# Nanobody mutations against an Hpt domain-containing protein

The target is an Hpt domain-containing protein.

Target sequence (possibly one domain of the protein): MQDISPTVDFPYLEGFAAGDFVVIDAVLGLFCEQAQIWMALLETDGDQWIDAVHTIKGAARGIGAFPLGEACERAEAVGPAGIGAVRRALDAALLEVEAYRQGLAVRQA

Starting nanobody, numbered sequentially along the chain: QVQLQESGGGLVQPGGSLRLSCAASGTVFKFAERGWYRQAPGKERELVASIDVQGSTNYAESVEGRFTISRDNVKNTLYLQMNSLKPEDTAMYYCRDDFTSSWGQGTQVTVSS

Predicted starting complex, target first:
Amino acid sequence: MQDISPTVDFPYLEGFAAGDFVVIDAVLGLFCEQAQIWMALLETDGDQWIDAVHTIKGAARGIGAFPLGEACERAEAVGPAGIGAVRRALDAALLEVEAYRQGLAVRQA
Amino acid sequence: QVQLQESGGGLVQPGGSLRLSCAASGTVFKFAERGWYRQAPGKERELVASIDVQGSTNYAESVEGRFTISRDNVKNTLYLQMNSLKPEDTAMYYCRDDFTSSWGQGTQVTVSS
């Protein structure tokens, strides 16, 4: 059964930001910038993934990427076995965020 | 870059109260889960309390019922109300922005007779 939850709930984000698309673009831009750091941290040996997963969870819930937040919460509970799901959910969220931001920048076409 | 400034620490007697504040810069404050952490000498830094963007809170077992985390998205400020303080609560207290993994410089809380 397919999960009907969106990868990023943009209507939620738009409501939370009271329709301020300048702020929305700013926070989504920060998400994209931080995601590069997070991806690297998720691939390191040792325990650096723990703090990264906690951080990604908070950011995901902040922008409405709730499936990513759930993947992070699961990884906190099960340990390194959950990191793959976090990476996949993060990649999916990034694609949606990038597409959304491109739509904000386009005035026509 | 997010800047965090803690305040409100100090010396108190056992059973006393303190209210910590963490002022945050920028318009993204309300989009981040926030937390208070503490580090006693010779110990690892530990989570004390967190609050998510929906206002849902989580507490370490050692402080539950005594500490209350809250946030003010208008003032971009995170709070920790600490009641019934014990000597074991003595530590440097830090706020953290979970969106950027940013930390404040800390505020010292000392509970002693």

None of these binders has been made or assayed, and all structures and effects on binding are computed predictions.

## Trial 1: F99Y

F99Y adds a hydroxyl to a phenylalanine in the binder's CDR3. The starting design, which serves as the first working design, cannot be placed on the target with confidence, so F99 has no assignable contacts. The predicted effect is negative. The variant's placement is also uncertain, leaving no structural explanation, and F99 stays.

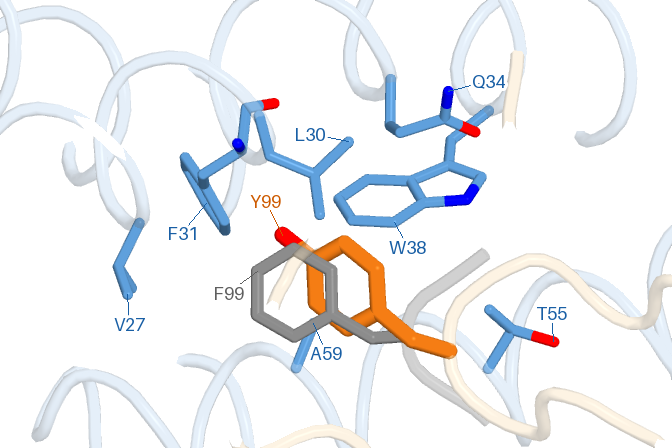
F99Y near target V27, L30, F31, Q34 and A59, with the old side chain in gray, the new one in orange and target residues in blue. Here and below, any dashes link polar atoms that lie close in one sampled model; the discussion ignores those that don't recur across predictions.

## Trial 2: F31W

F31W enlarges an aromatic side chain in the binder's CDR1, whose partners on the target are likewise undetermined. This mutation has a negative predicted effect. No reliable binding mode emerges to show why the larger ring fares worse, and the binder keeps F31.

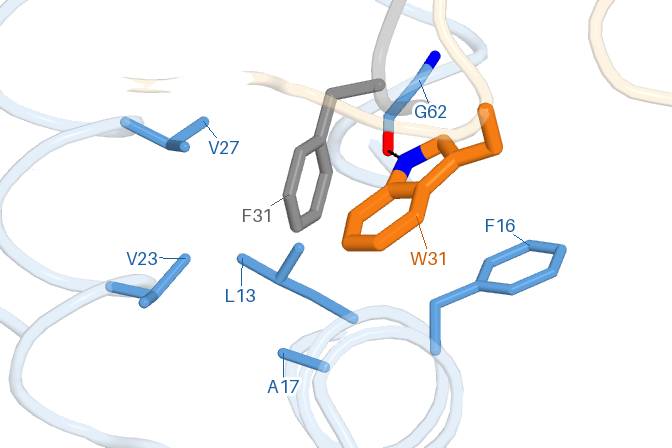
F31W with target L13, F16, V23 and V27.

## Trial 3: F99V

F99V replaces the CDR3 ring, still without known contacts, with a small branched side chain. Relative to the starting design, the predicted effect is negative. The complex remains unresolved, but the result suggests that nonpolar character alone is not enough at this position. Valine is not adopted.

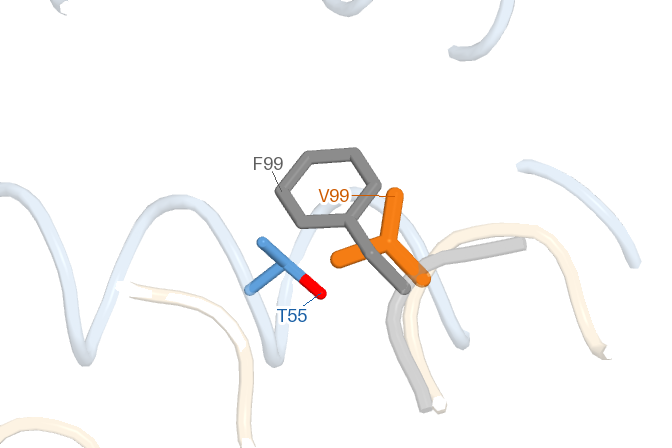
F99V and target T55, with the old binder superimposed on the new pose.

## Trial 4: D98S

D98S exchanges an acidic residue in the binder's CDR3 for a short, uncharged polar one. The aspartate has no established partner. The predicted effect is neutral. With the serine variant equally hard to place, little can be inferred, and the working design is unchanged.

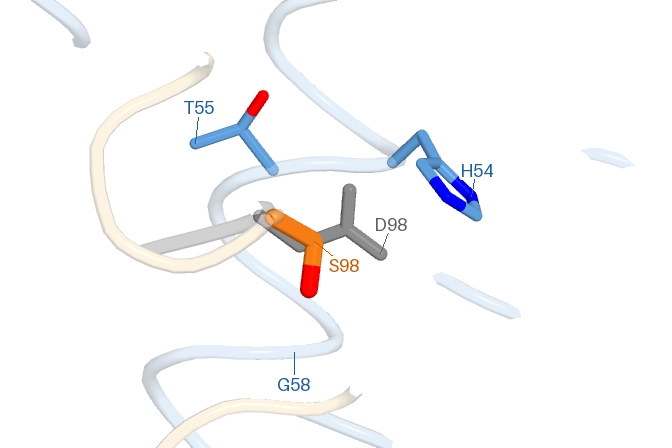
D98S with target H54, T55 and G58.

## Trial 5: Q54W

Q54W puts a large aromatic side chain in the binder's CDR2, in place of a glutamine whose contacts cannot be assigned. Here the predicted effect is positive, and the variant becomes the working design.

The model now gives an interpretable interface, in which binder W54 forms a hydrogen bond with target Y12 and lies against target R61 and F66. An indole offers both an NH donor and a broad face suited to arginine and aromatic neighbors. That combination plausibly helps settle the binder in one orientation.

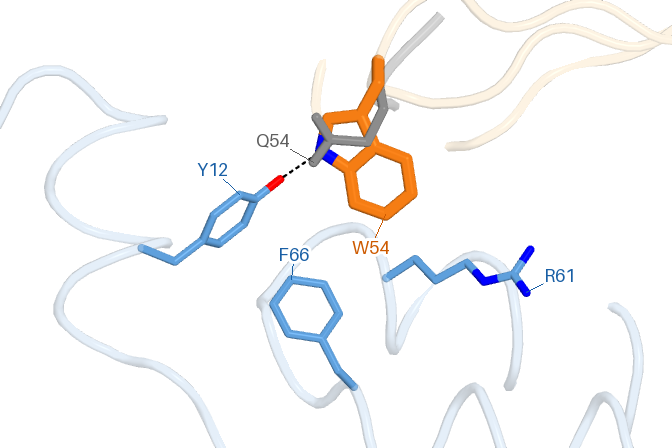
Q54W with target Y12, R61 and F66.

## Trial 6: T27D + V28L

T27D + V28L changes adjacent residues in the binder's CDR1. Beforehand, T27 only grazes target V23, while V28 rests on target V27 and L30. Together the mutations have a positive predicted effect, and both are carried forward.

Binder D27 remains marginally in contact with target V23, and binder L28 now lies against target A26 and V27. The longer leucine may fit this nonpolar helical surface better, but the trial cannot divide the credit between the two mutations.

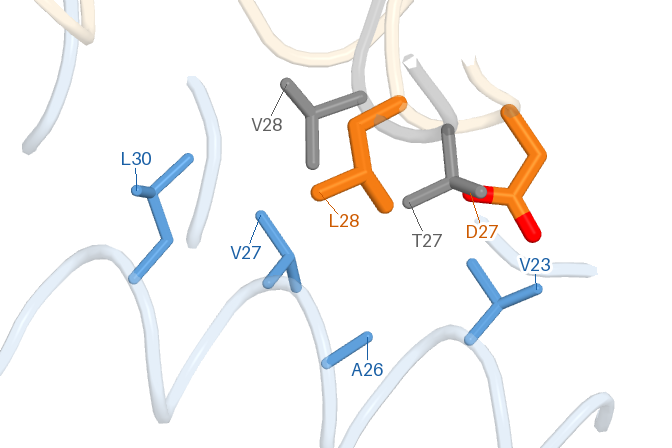
T27D + V28L with target V23, A26, V27 and L30.

## Trial 7: R34M

R34M removes a positive charge from the binder's CDR1, at a residue that makes no persistent contact with the target. The predicted effect proves positive, so M34 enters the working design. The methionine has no persistent target partner either, and the contacts do not explain the gain. An indirect influence on loop shape or charge balance is possible.

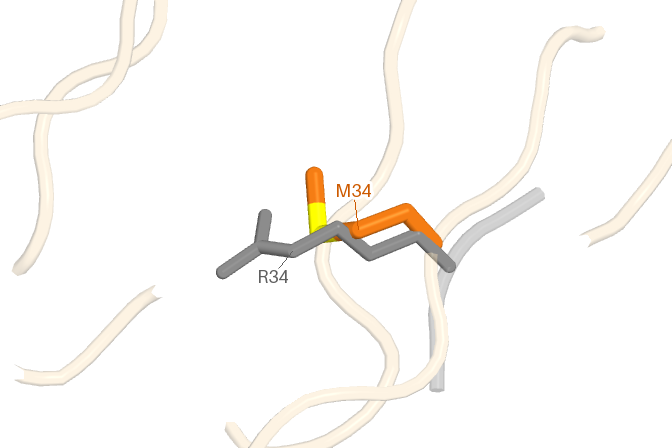
R34M, with no target residue near enough to be drawn.

## Trial 8: T100V

T100V replaces a hydroxyl with a methyl group in the binder's CDR3, where T100 sits against target L30. The mutation is neutral in its predicted effect and is not retained. Valine keeps the contact with target L30 and adds one with target Q34, but the extra contact brings no evident benefit in this design.

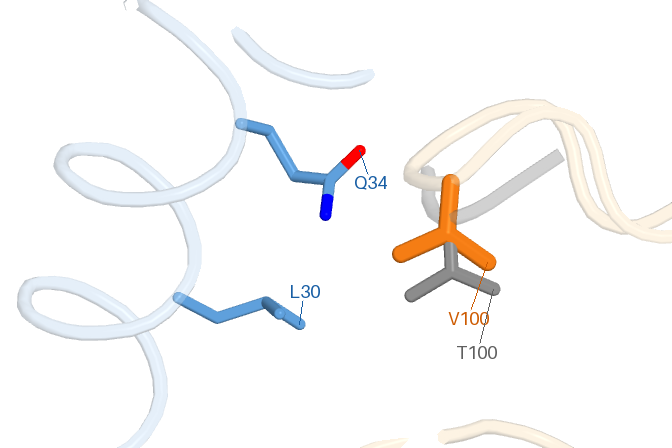
T100V with target L30 and Q34.

## Trial 9: K30S

K30S shortens a side chain in the binder's CDR1. K30 lies along target F16 and forms a hydrogen bond with that residue's backbone. A negative predicted effect follows, and the lysine is kept.

Serine loses the hydrogen bond and only brushes target F16. Lysine probably suits the site because its long hydrocarbon stem provides packing while its terminal amine can reach a backbone carbonyl. Serine is polar too, but lacks that reach.

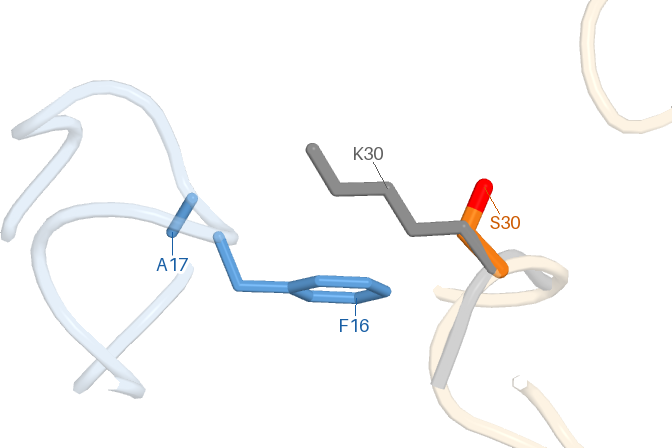
K30S with target F16 and A17.

## Trial 10: D27N + D98S

D27N + D98S removes two negative charges from the binder, one in CDR1 and one in CDR3. In the current model D27 has no lasting target contact, whereas D98 packs against target H54 and forms a hydrogen bond with it. The combined predicted effect is essentially nil, and both aspartates stay.

Binder N27 makes a glancing contact with target V23, and binder S98 gives up target H54 for a faint contact with target T55. The bond from D98 to the histidine therefore seems dispensable, although opposing effects of the two mutations cannot be excluded.

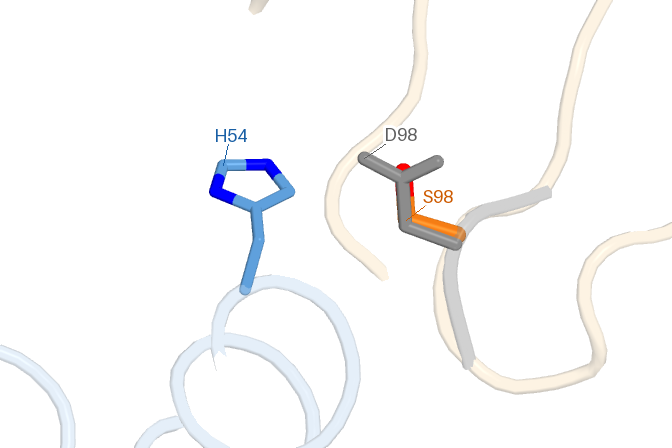
The D98S mutation with target H54.

## Trial 11: W54L

W54L substitutes an aliphatic side chain for the CDR2 tryptophan, which bonds to target Y12 and covers target R61 and F66. For this mutation the predicted effect is negative, and W54 remains. Leucine retains only a tenuous contact with target Y12. It has neither a donor nor a flat ring, which suggests that the site needs more than a hydrophobic residue.

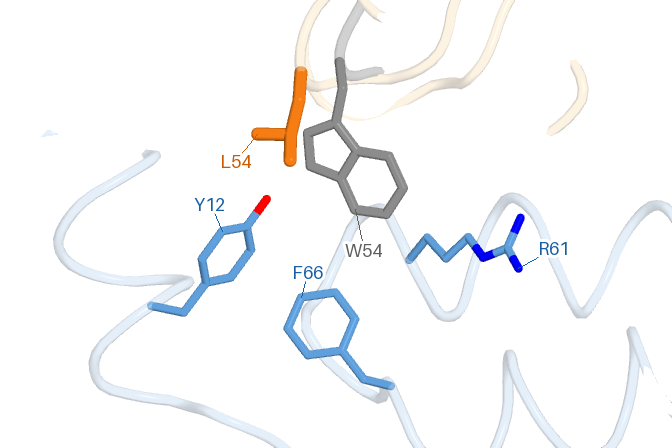
W54L with target Y12, R61 and F66.

## Trial 12: W54G

W54G removes the same side chain altogether, taking away the ring that meets target Y12, R61 and F66. The predicted effect is negative, and the working design stands. Glycine makes no consistent target contact. Tryptophan has now outperformed glutamine, leucine and glycine, probably because it alone combines extensive aromatic packing with a hydrogen bond donor.

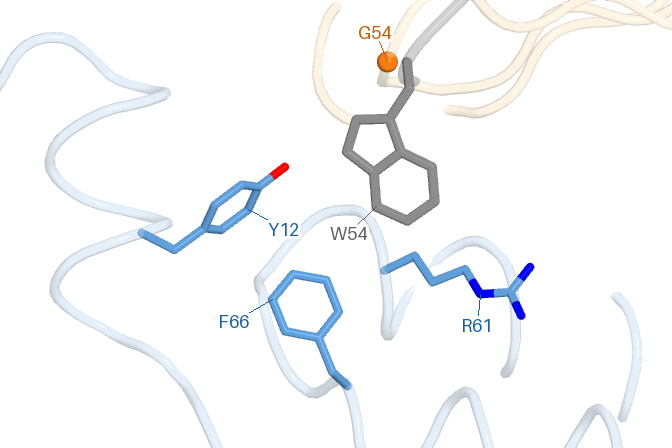
W54G with target Y12, R61 and F66.

## Trial 13: R96M

R96M replaces an arginine in the binder's CDR3 that forms a salt bridge with target D51. The predicted effect is positive, and the mutation is carried forward.

M96 has no stable target contact, but the interface shifts elsewhere. Binder E33 gains a hydrogen bond to target H54, while binder D98 loses its own bond to that histidine. Binder V53 also comes to rest on target R61 and G62. The salt bridge may have held the binder in a less favorable position, so that releasing it lets CDR1 and CDR2 seat more closely.

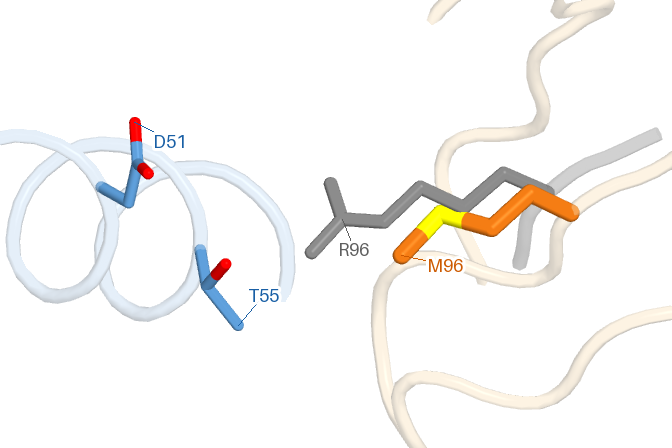
R96M with target D51 and T55.

## Trial 14: V53Q

V53Q introduces a longer, polar side chain in the binder's CDR2, where valine lies against target R61 and G62. The predicted effect is strongly negative, and V53 is retained.

Binder Q53 packs against target F16 and forms a hydrogen bond with the backbone of target R61. Binder W54 gains packing with target Y12 but loses it with target R61. Binder D98 trades a hydrogen bond to target T55 for bonding and packing with target H54, and binder E33 loses its bond to that histidine.

A glycine in a helix leaves a shallow surface that a compact nonpolar group can approach closely. Glutamine probably fits poorly over target G62, and its new hydrogen bond does not make up for the wider rearrangement.

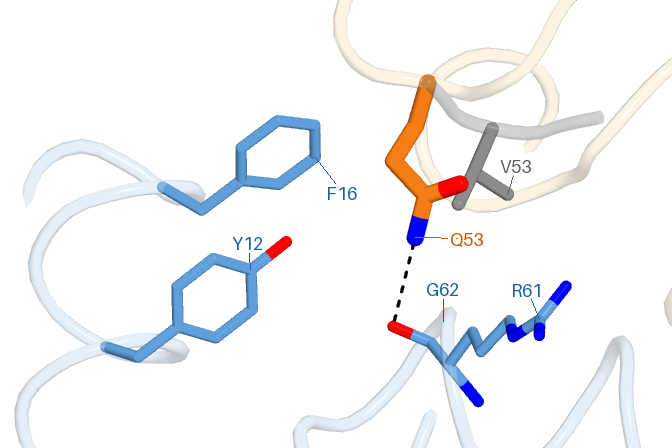
V53Q with target Y12, F16, R61 and G62.

## Trial 15: T100V

T100V is applied again, now to a working design that carries R96M. Binder T100 still rests on target L30. This time the predicted effect is positive, and valine is adopted.

Binder V100 contacts target L30 and Q34, and a methyl group should suit the neighboring leucine better than a hydroxyl does. These are the same contacts as in trial 8, however, so they do not explain the different outcome. The benefit may depend on the interface shift that accompanied R96M.

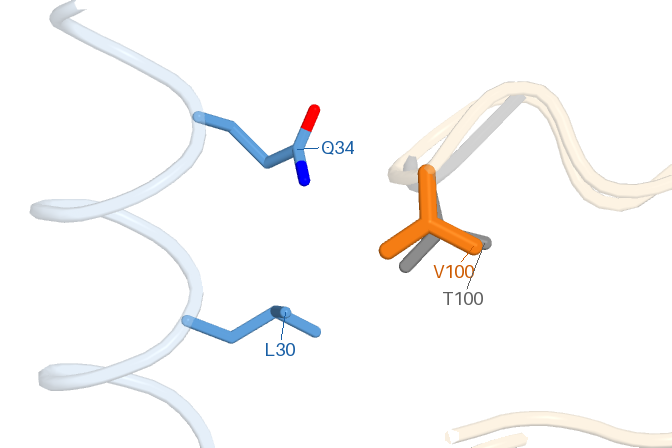
T100V with target L30 and Q34.

## Trial 16: L28G

L28G strips away the binder's CDR1 side chain that covers target A26 and V27. The result is a large negative predicted effect, and leucine stays. Glycine maintains no contact with the target. Lost nonpolar packing is a likely cause, and greater loop flexibility may add to the cost.

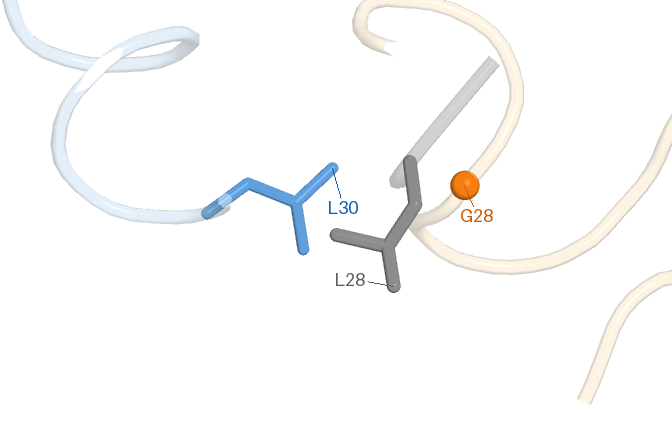
L28G and target L30, with the old binder superimposed on the new pose.

## Trial 17: F99M

F99M exchanges the CDR3 ring for a flexible nonpolar chain. In the working design, binder F99 nestles among target V27, L30, F31, Q34 and A59. The predicted effect is sharply negative, so the mutation is dropped.

The variant can no longer be positioned reliably on the target. Methionine is hydrophobic, but presumably cannot fill this site as a rigid, flat ring does. That reading also fits the earlier result with valine.

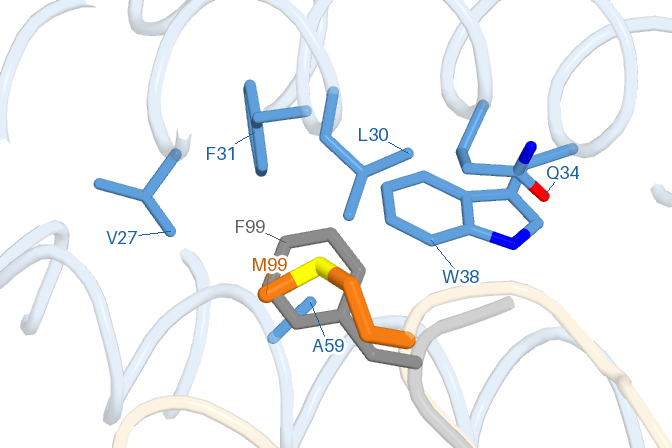
F99M with target V27, L30, F31, Q34, W38 and A59.

## Trial 18: F99Y

F99Y is now tested in the working design, adding a hydroxyl to the ring that sits among target V27, L30, F31, Q34 and A59. Its predicted effect is negative and large, and phenylalanine is kept.

The binding mode becomes uncertain, so no new contacts can be assigned. The hydroxyl may crowd this mostly nonpolar site or be buried without a partner. Taken with valine and methionine, the result suggests that the position needs both the shape and the nonpolar character of phenylalanine.

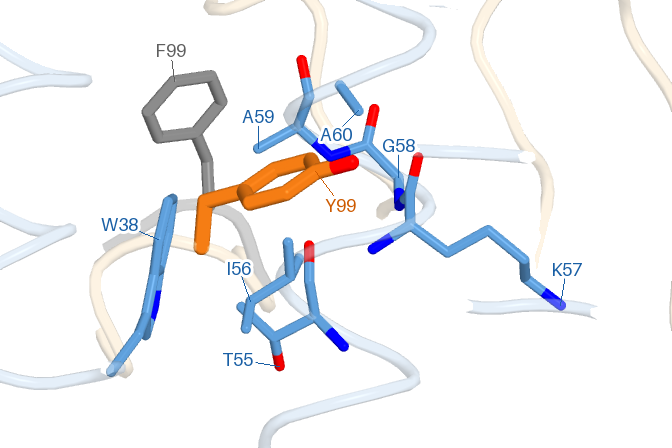
F99Y with target W38, T55, G58 and A59, the variant being superimposed on the earlier design's pose.

## Final design

The best design overall is the one from trial 15, carrying T27D + V28L + R34M + Q54W + R96M + T100V. Its predicted binding is far better than that of the starting nanobody, and its interface is modelled with confidence.

Final sequence: QVQLQESGGGLVQPGGSLRLSCAASGDLFKFAEMGWYRQAPGKERELVASIDVWGSTNYAESVEGRFTISRDNVKNTLYLQMNSLKPEDTAMYYCMDDFVSSWGQGTQVTVSS

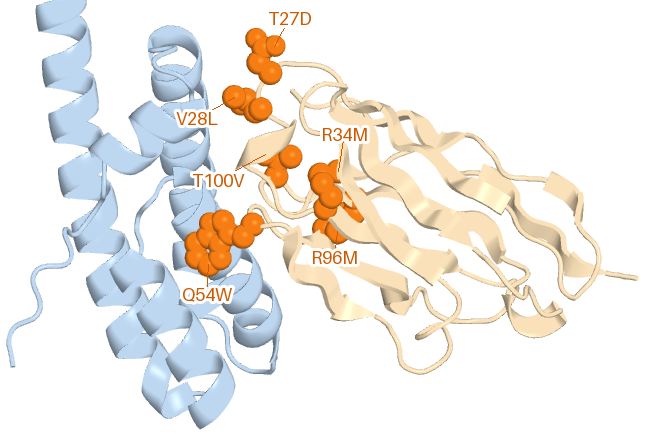
The whole final complex, with the target in pale blue, the binder in pale orange and the side chains that differ from the start as orange spheres.

## What the predictions favor for this target

The predictions favor nonpolar coverage of the target's helices, centered on phenylalanine at binder position 99 against target V27, L30, F31, Q34 and A59. Binder L28 extends this coverage to target A26, and binder F31 spans target L13, F16, V23 and V27. Valine at position 100 adds contact with target L30 and Q34, although its advantage appears only with M96 present.

In CDR2, the models prefer a compact nonpolar residue at position 53, over target R61 and G62, and tryptophan at position 54, beside target Y12, R61 and F66. Binder position 30 appears to need a long donor such as lysine to reach the backbone of target F16. Binder E33 and D98 form hydrogen bonds with target H54 and T55 respectively, but the need for these bonds is not established. Methionine is preferred to arginine at binder positions 34 and 96, apparently for indirect reasons.

The substitutions to avoid, by these predictions, are tyrosine or an aliphatic residue at binder position 99, tryptophan at 31, glycine at 28, serine at 30, glutamine at 53, and smaller side chains at 54. A salt bridge to target D51 or an extra hydrogen bond is not expected to help when it comes at the expense of close packing.